# A minibinder interface with a DUF4326 domain-containing protein

## The starting design

The starting design was a 79-residue helical minibinder, modeled against a DUF4326 domain-containing protein from Alphaproteobacteria. All structures and effects on binding here were computed, and none was tested experimentally.

Target sequence: MMAKPVRIQRKRTKGWTMPPNTAYVGRGSDWGNPHKALTRDALGRAHAVIQFRQYCPPKSPLAAAARRILRGKNLACWCPLDQPCHADVLLELANSEAAE

Starting binder: SEDEEFKKYFEELTILIKRVNRASPGEIEKFEEKLKKLKKFIEEAPKDGNTDYDTLLELIDLIFKKLEKKKKEEEEEEE

Structure prediction before any mutation:
Amino acid sequence: MMAKPVRIQRKRTKGWTMPPNTAYVGRGSDWGNPHKALTRDALGRAHAVIQFRQYCPPKSPLAAAARRILRGKNLACWCPLDQPCHADVLLELANSEAAE
Amino acid sequence: SEDEEFKKYFEELTILIKRVNRASPGEIEKFEEKLKKLKKFIEEAPKDGNTDYDTLLELIDLIFKKLEKKKKEEEEEEE
Repeated sequence: MMAKPVRIQRKRTKGWTMPPNTAYVGRGSDWGNPHKALTRDALGRAHAVIQFRQYCPPKSPLAAAARRILRGKNLACWCPLDQPCHADVLLELANSEAAE
Repeated sequence: SEDEEFKKYFEELTILIKRVNRASPGEIEKFEEKLKKLKKFIEEAPKDGNTDYDTLLELIDLIFKKLEKKKKEEEEEEE
């Protein structure tokens, strides 16, 4: 059974623990999105995610680091799974082949 | 200059996003007209493989949804 890496919502509930083979990519990590959302809803989150995508294009050093460090790992952030999140961009970058 | 066109479209959408939450009823219709024009320009833009215009189209769809929600709020007296 081969597991495809997924986005994980980190939670504060009692008993919750980080699943194995999972990296935290939210605020305070080296992978955090430096762009603040303009509005506190899906629209503002989606806009900030586009800013993140522009910030780390496929040939960028951050994308290369993601392919080296994050490839094959689940990526955890506080964002609800039904909301846009920069972790989705990192999943794409880490698990895609580099453009040569 | 495809990267310059992407940045231009994104900047125009950023301006709209900043204004949408405070749009008056008359402004909502004007924003929808502008979004339809931007959507068409982006759909017809030449693609050279380095720019993901699909993400701009998704952003536009979210702005349309926001505007529809504001229209409904003006008509909210159903409950």

The binder sat on a mostly helical stretch of the target and the loop leading into it. From binder helix 1, F6 lay against target I50 and Q54, while F10 spanned H47, I50, Q51 and Q54. Binder T14 hydrogen-bonded to target H47, I17 met L38, L43 and H47, and K18 rested on L38.

From binder helix 3, T55 touched target I50, and L59 covered A46, H47 and I50. Binder L62, L63's predecessor at that position, I63, and K66 gathered around target L43, with K66 also forming a salt bridge to D41.

Each step edited the best design up to that point, called the parent, and was compared with it.

## Positions 6 and 10 and the target helix

In step 1, the binder carried F10N+K18R, and its predicted affinity fell. N10 hydrogen-bonded to target Q54 but gave up the ring's contacts with H47, I50 and Q51, while R18 only grazed target L38. A small amide was probably a poor cover for that partly nonpolar surface, though either edit could have contributed. The parent was kept.

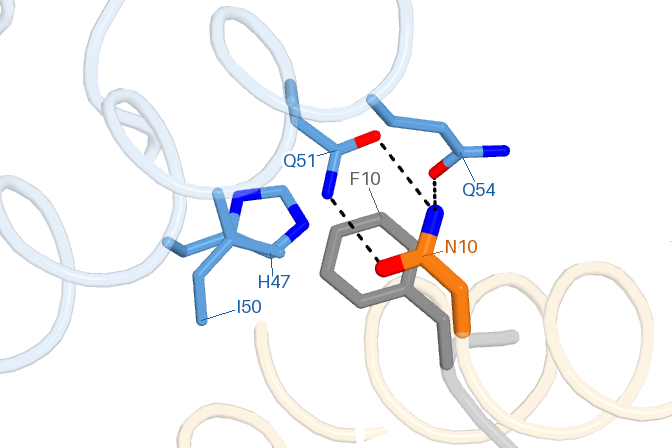
F10N beside target H47, I50, Q51 and Q54, with the old side chain in gray, the new one in orange and target residues in blue. Each close-up shows one of several predicted models, with close polar atoms joined by dashes; the description keeps to bonds found in a majority of the models.

In step 2, the F10H+I63L variant performed worse than the parent in the model. H10 reached only target Q51, whereas L63 touched target L43 just as isoleucine had. That pointed to position 10, where a more polar ring no longer covered the hydrophobic I50. Neither edit was carried forward.

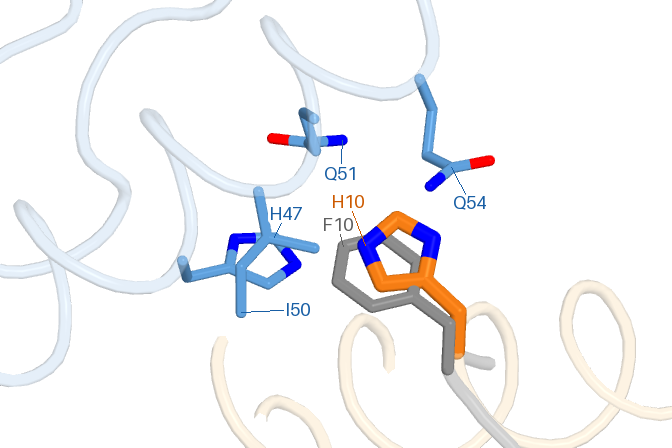
F10H with target H47, I50, Q51 and Q54.

When F10Y+K66R was applied in step 3, predicted binding went down sharply. The variant could not be placed reliably on the target, so its contacts offered no explanation. Tyrosine added a hydroxyl to the ring that had faced target H47 and I50, and arginine preserved the charge opposite D41. The hydroxyl seemed the likelier problem, and the parent stayed.

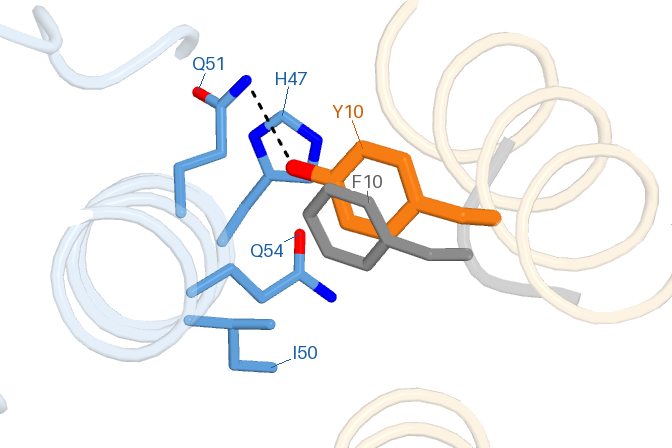
F10Y with target H47, I50, Q51 and Q54.

With F6Y+K66I in step 4, the binder's expected affinity dropped steeply, and its position on the target became uncertain. Isoleucine could not reproduce the salt bridge from K66 to target D41, and tyrosine brought a hydroxyl to the ring beside target I50 and Q54. The two effects could not be separated, and both edits were discarded.

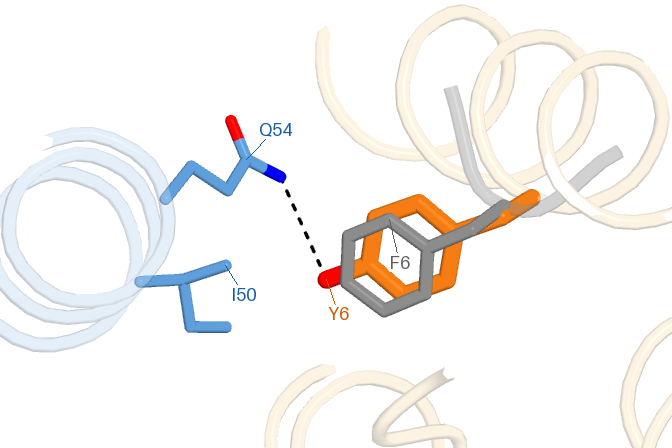
F6Y with target I50 and Q54.

In step 5, the F10L+K66R variant was predicted to perform on par with the parent, which remained in place. L10 retained only the contact with target I50, while R66 kept both the D41 salt bridge and the L43 contact. Position 10 apparently did not need an aromatic ring in this pairing. Tolerance of R66 here also strengthened the suspicion about Y10 in step 3.

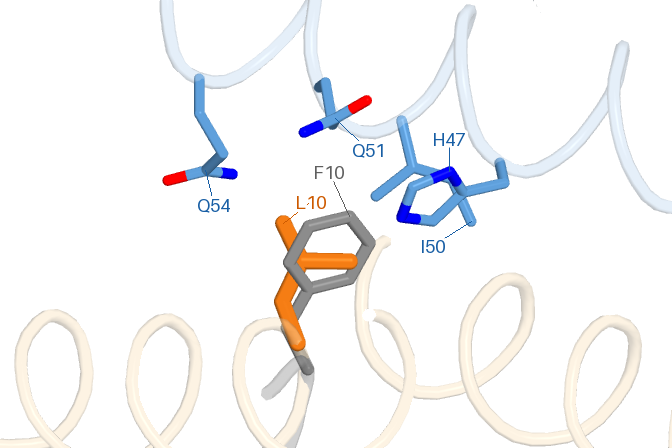
F10L with target H47, I50, Q51 and Q54.

Applying F6Q+F10Y in step 6 sent computed binding far down, with no dependable placement of the binder. Both phenylalanines over target I50 had become more polar, which plausibly weakened the hydrophobic cover there. The parent was retained.

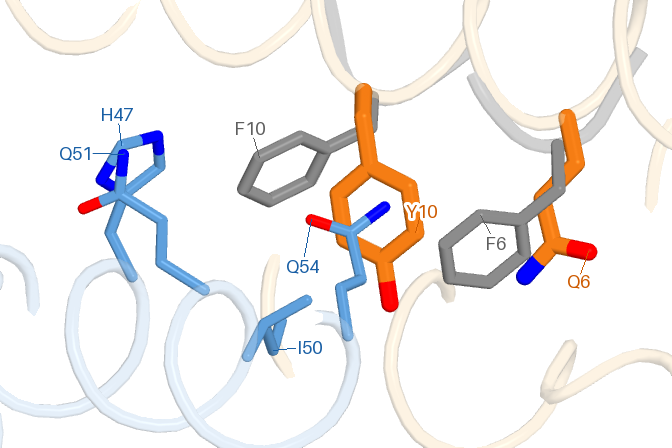
F6Q+F10Y overlaid on the parent's pose, with target H47, I50, Q51 and Q54.

## The two binder helices, from target L38 to Q54

In step 7, the binder took L59D+L62F, and its predicted affinity fell a long way. The model settled on no clear binding arrangement. In the parent, L59 had lain against target A46, H47 and I50, where a carboxylate would probably be costly to bury. F62 may also have crowded target L43. Both leucines were kept.

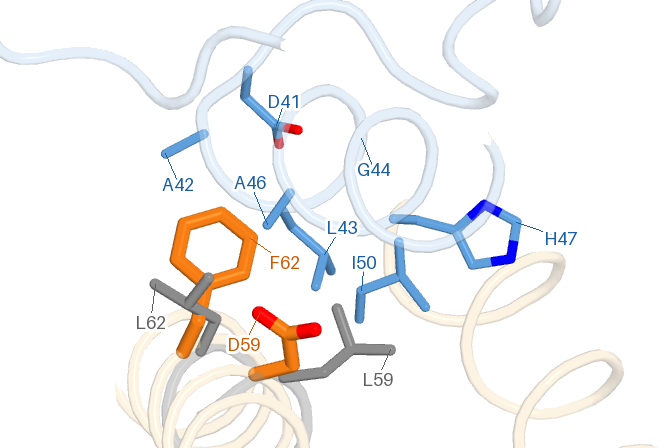
L59D+L62F overlaid on the parent's pose, with target D41, A42, L43, G44, A46, H47 and I50.

Against the target, the K7T+F10V variant of step 8 did worse than the parent in the prediction. Binder K7 had only brushed target Q54, whereas T7 lay against it and made a hydrogen bond. V10 held I50 and Q54 but lost H47 and Q51. Since leucine had been tolerated with fewer contacts, valine's branched shape, less suited to a helix, may have mattered more than its reach. The pair was dropped.

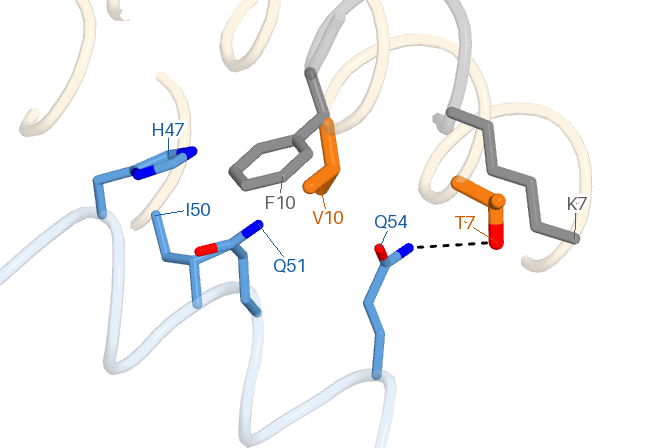
K7T+F10V with target H47, I50, Q51 and Q54.

When F10G+T14W was applied in step 9, expected binding dropped heavily and no credible complex emerged. Glycine removed the side chain over target I50 and may have loosened helix 1. Tryptophan put a bulky ring where the small T14 had hydrogen-bonded to target H47. Either could have been disruptive, and the parent stayed.

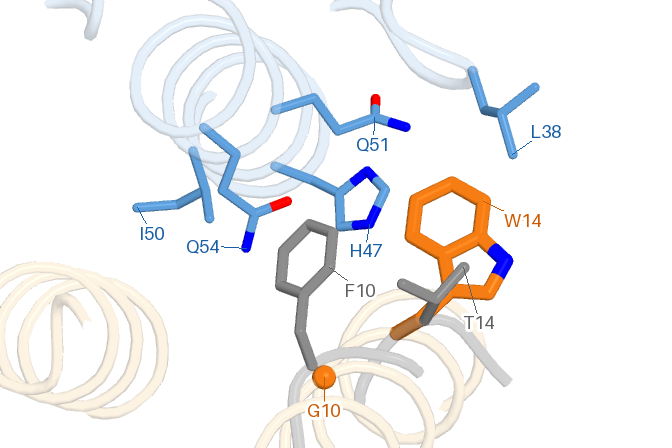
F10G+T14W with target L38, H47, I50, Q51 and Q54.

With F6S+K18V in step 10, modeled affinity fell far below the parent's, and the binding geometry was unresolved. Serine offered little to replace the ring against target I50 and Q54, and valine was shorter than the lysine that had reached target L38. Lost coverage at both ends of the contact patch was a possible cause. Neither edit was kept.

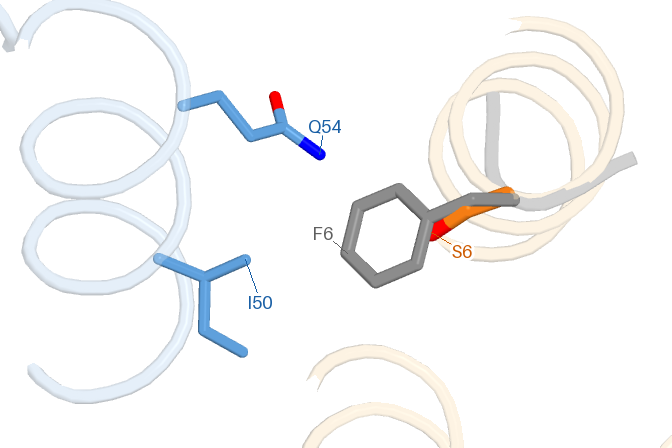
F6S with target I50 and Q54.

In step 11, the K18M+K66Y variant was predicted to perform worse than the parent and was set aside. M18 still met target L38 and Y66 still met L43, but the salt bridge to D41 was gone. Binder L59 also lost contact with target A46 and H47, suggesting that the charge pair had helped seat helix 3.

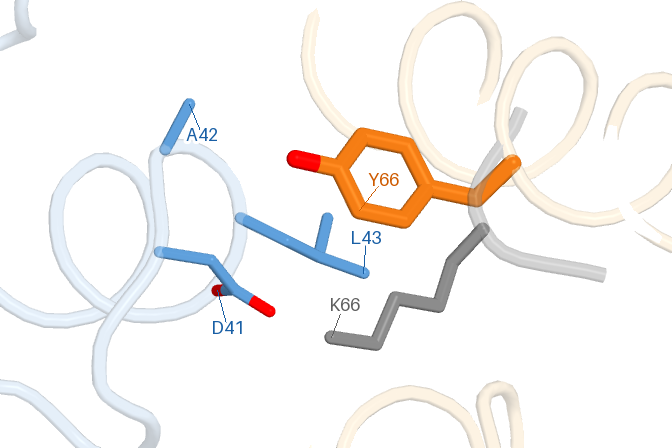
K66Y with target D41, A42 and L43.

When V20I+I63L was applied in step 12, predicted binding went up, and the variant became the parent. Position 20, in helix 1, had no lasting target contact before or after. L63 stayed against target L43, and the neighboring binder L62 gained a contact with A42. A subtle repacking may have seated helix 3 better, but neither edit was tested alone.

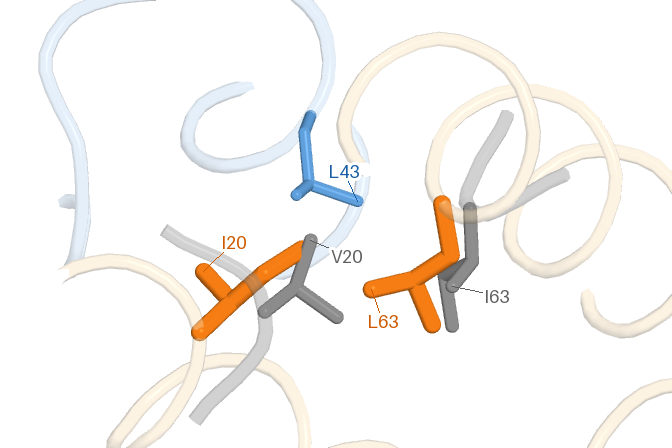
V20I+I63L with target L43.

In step 13, the binder carried F10R+L59F, and its computed affinity fell steeply, leaving no trustworthy placement. In this parent, F10 had met target H47, I50 and Q51, and L59 had met L43, A46 and H47. Arginine brought charge to a partly nonpolar patch, while phenylalanine may have been too bulky beside it. The parent was unchanged.

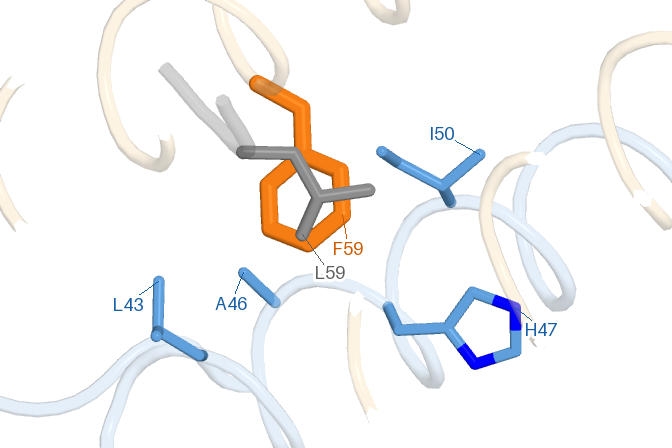
L59F with target L43, A46, H47 and I50.

## The interface rim and the binder beyond it

In step 14, the F6W+T55D variant outperformed the parent in the model and replaced it. W6 kept the contacts with target I50 and Q54, using a larger ring. D55 stayed against I50 and added a salt bridge to target R53, while binder L59 and K66 lost touch with L43. The broader ring and the new charge pair were both plausible contributors, and their shares were unknown.

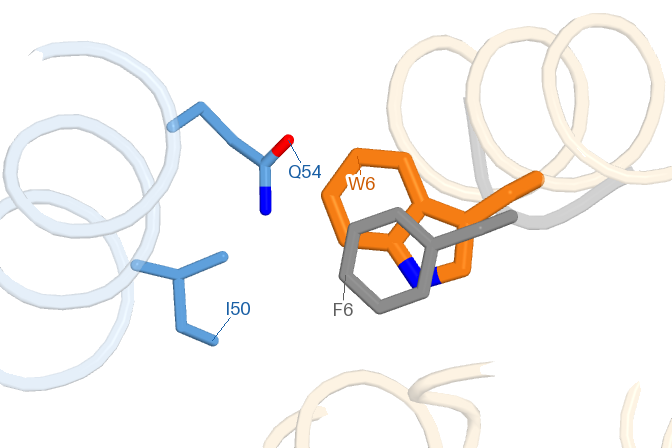
F6W with target I50 and Q54.

Applying E12Q+I60V in step 15 raised predicted binding, and both edits were carried forward. Neither position, in helix 1 and helix 3 respectively, made a consistent target contact before or after. Elsewhere, binder S1 gained a backbone hydrogen bond to target Q54. The contacts did not explain how these edits produced the gain, so their effect was presumably indirect.

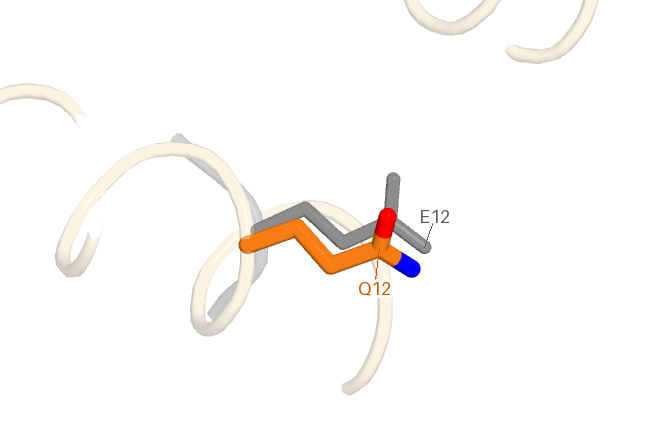
E12Q, with no target residue close enough to be drawn.

## The contacts around target H47 and D41

With F10M+K66F in step 16, the binder's expected affinity dropped sharply. M10 kept target I50 but lost H47 and Q51. F66 traded the D41 salt bridge for contacts with target T39 and L43. Binder N21 also reached T39, while S1 lost its bond to Q54. Because L10 had been tolerated with I50 alone, the missing charge at position 66 was the stronger suspect. The parent stayed.

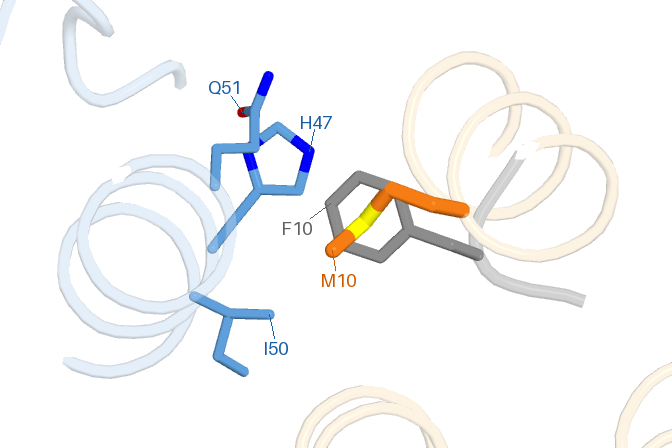
F10M with target H47, I50 and Q51.

In step 17, the F10T+L59H variant was predicted to perform far worse than the parent, and it could not be positioned with confidence. Both edits put more polar side chains where hydrophobic ones had covered target H47 and I50, probably undermining the center of the interface. Neither was adopted.

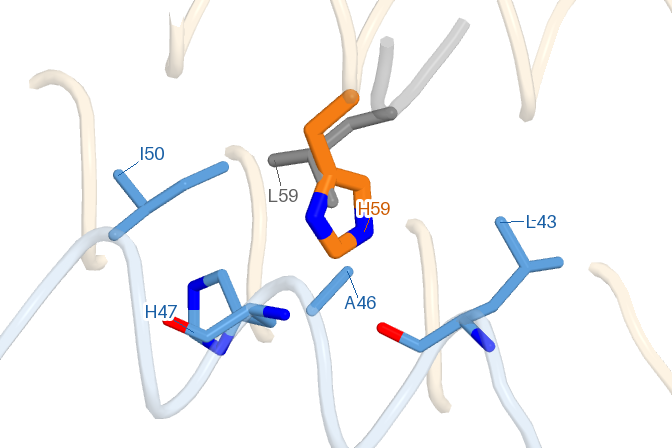
L59H with target L43, A46, H47 and I50.

## The resulting design and the target's preferences

The best design overall came from step 15 and differed from the start by F6W+E12Q+V20I+T55D+I60V+I63L. It was predicted to bind far better than the starting design, with a confidently modeled interface.

Final binder: SEDEEWKKYFEQLTILIKRINRASPGEIEKFEEKLKKLKKFIEEAPKDGNTDYDDLLELVDLLFKKLEKKKKEEEEEEE

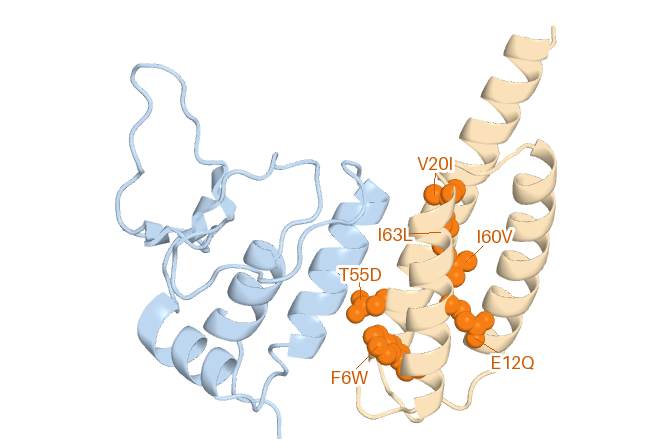
The final complex, with the target in pale blue, the binder in pale orange and side chains that differ from the start as orange spheres.

The predictions favored hydrophobic cover over target H47 and I50, supplied by binder F10 and L59, with a large aromatic at position 6 beside I50 and Q54. Leucine was the only alternative tolerated at position 10, and tryptophan featured in an improved variant at position 6. Binder T14 kept its hydrogen bond to target H47, I17 and K18 covered L38, and L62 and L63 lay against L43.

At the edges, the predictions favored complementary charges: lysine or arginine at binder position 66 for target D41, and aspartate at position 55 for target R53. Every variant that removed the positive charge at 66 fared worse in the model. So did those with polar, charged or small residues at 10, tyrosine or small polar replacements at 6, or any tested substitute for L59. Since all edits came in pairs, these were inferred preferences, but together they argued against disturbing the hydrophobic center or giving up a salt bridge for extra nonpolar contact.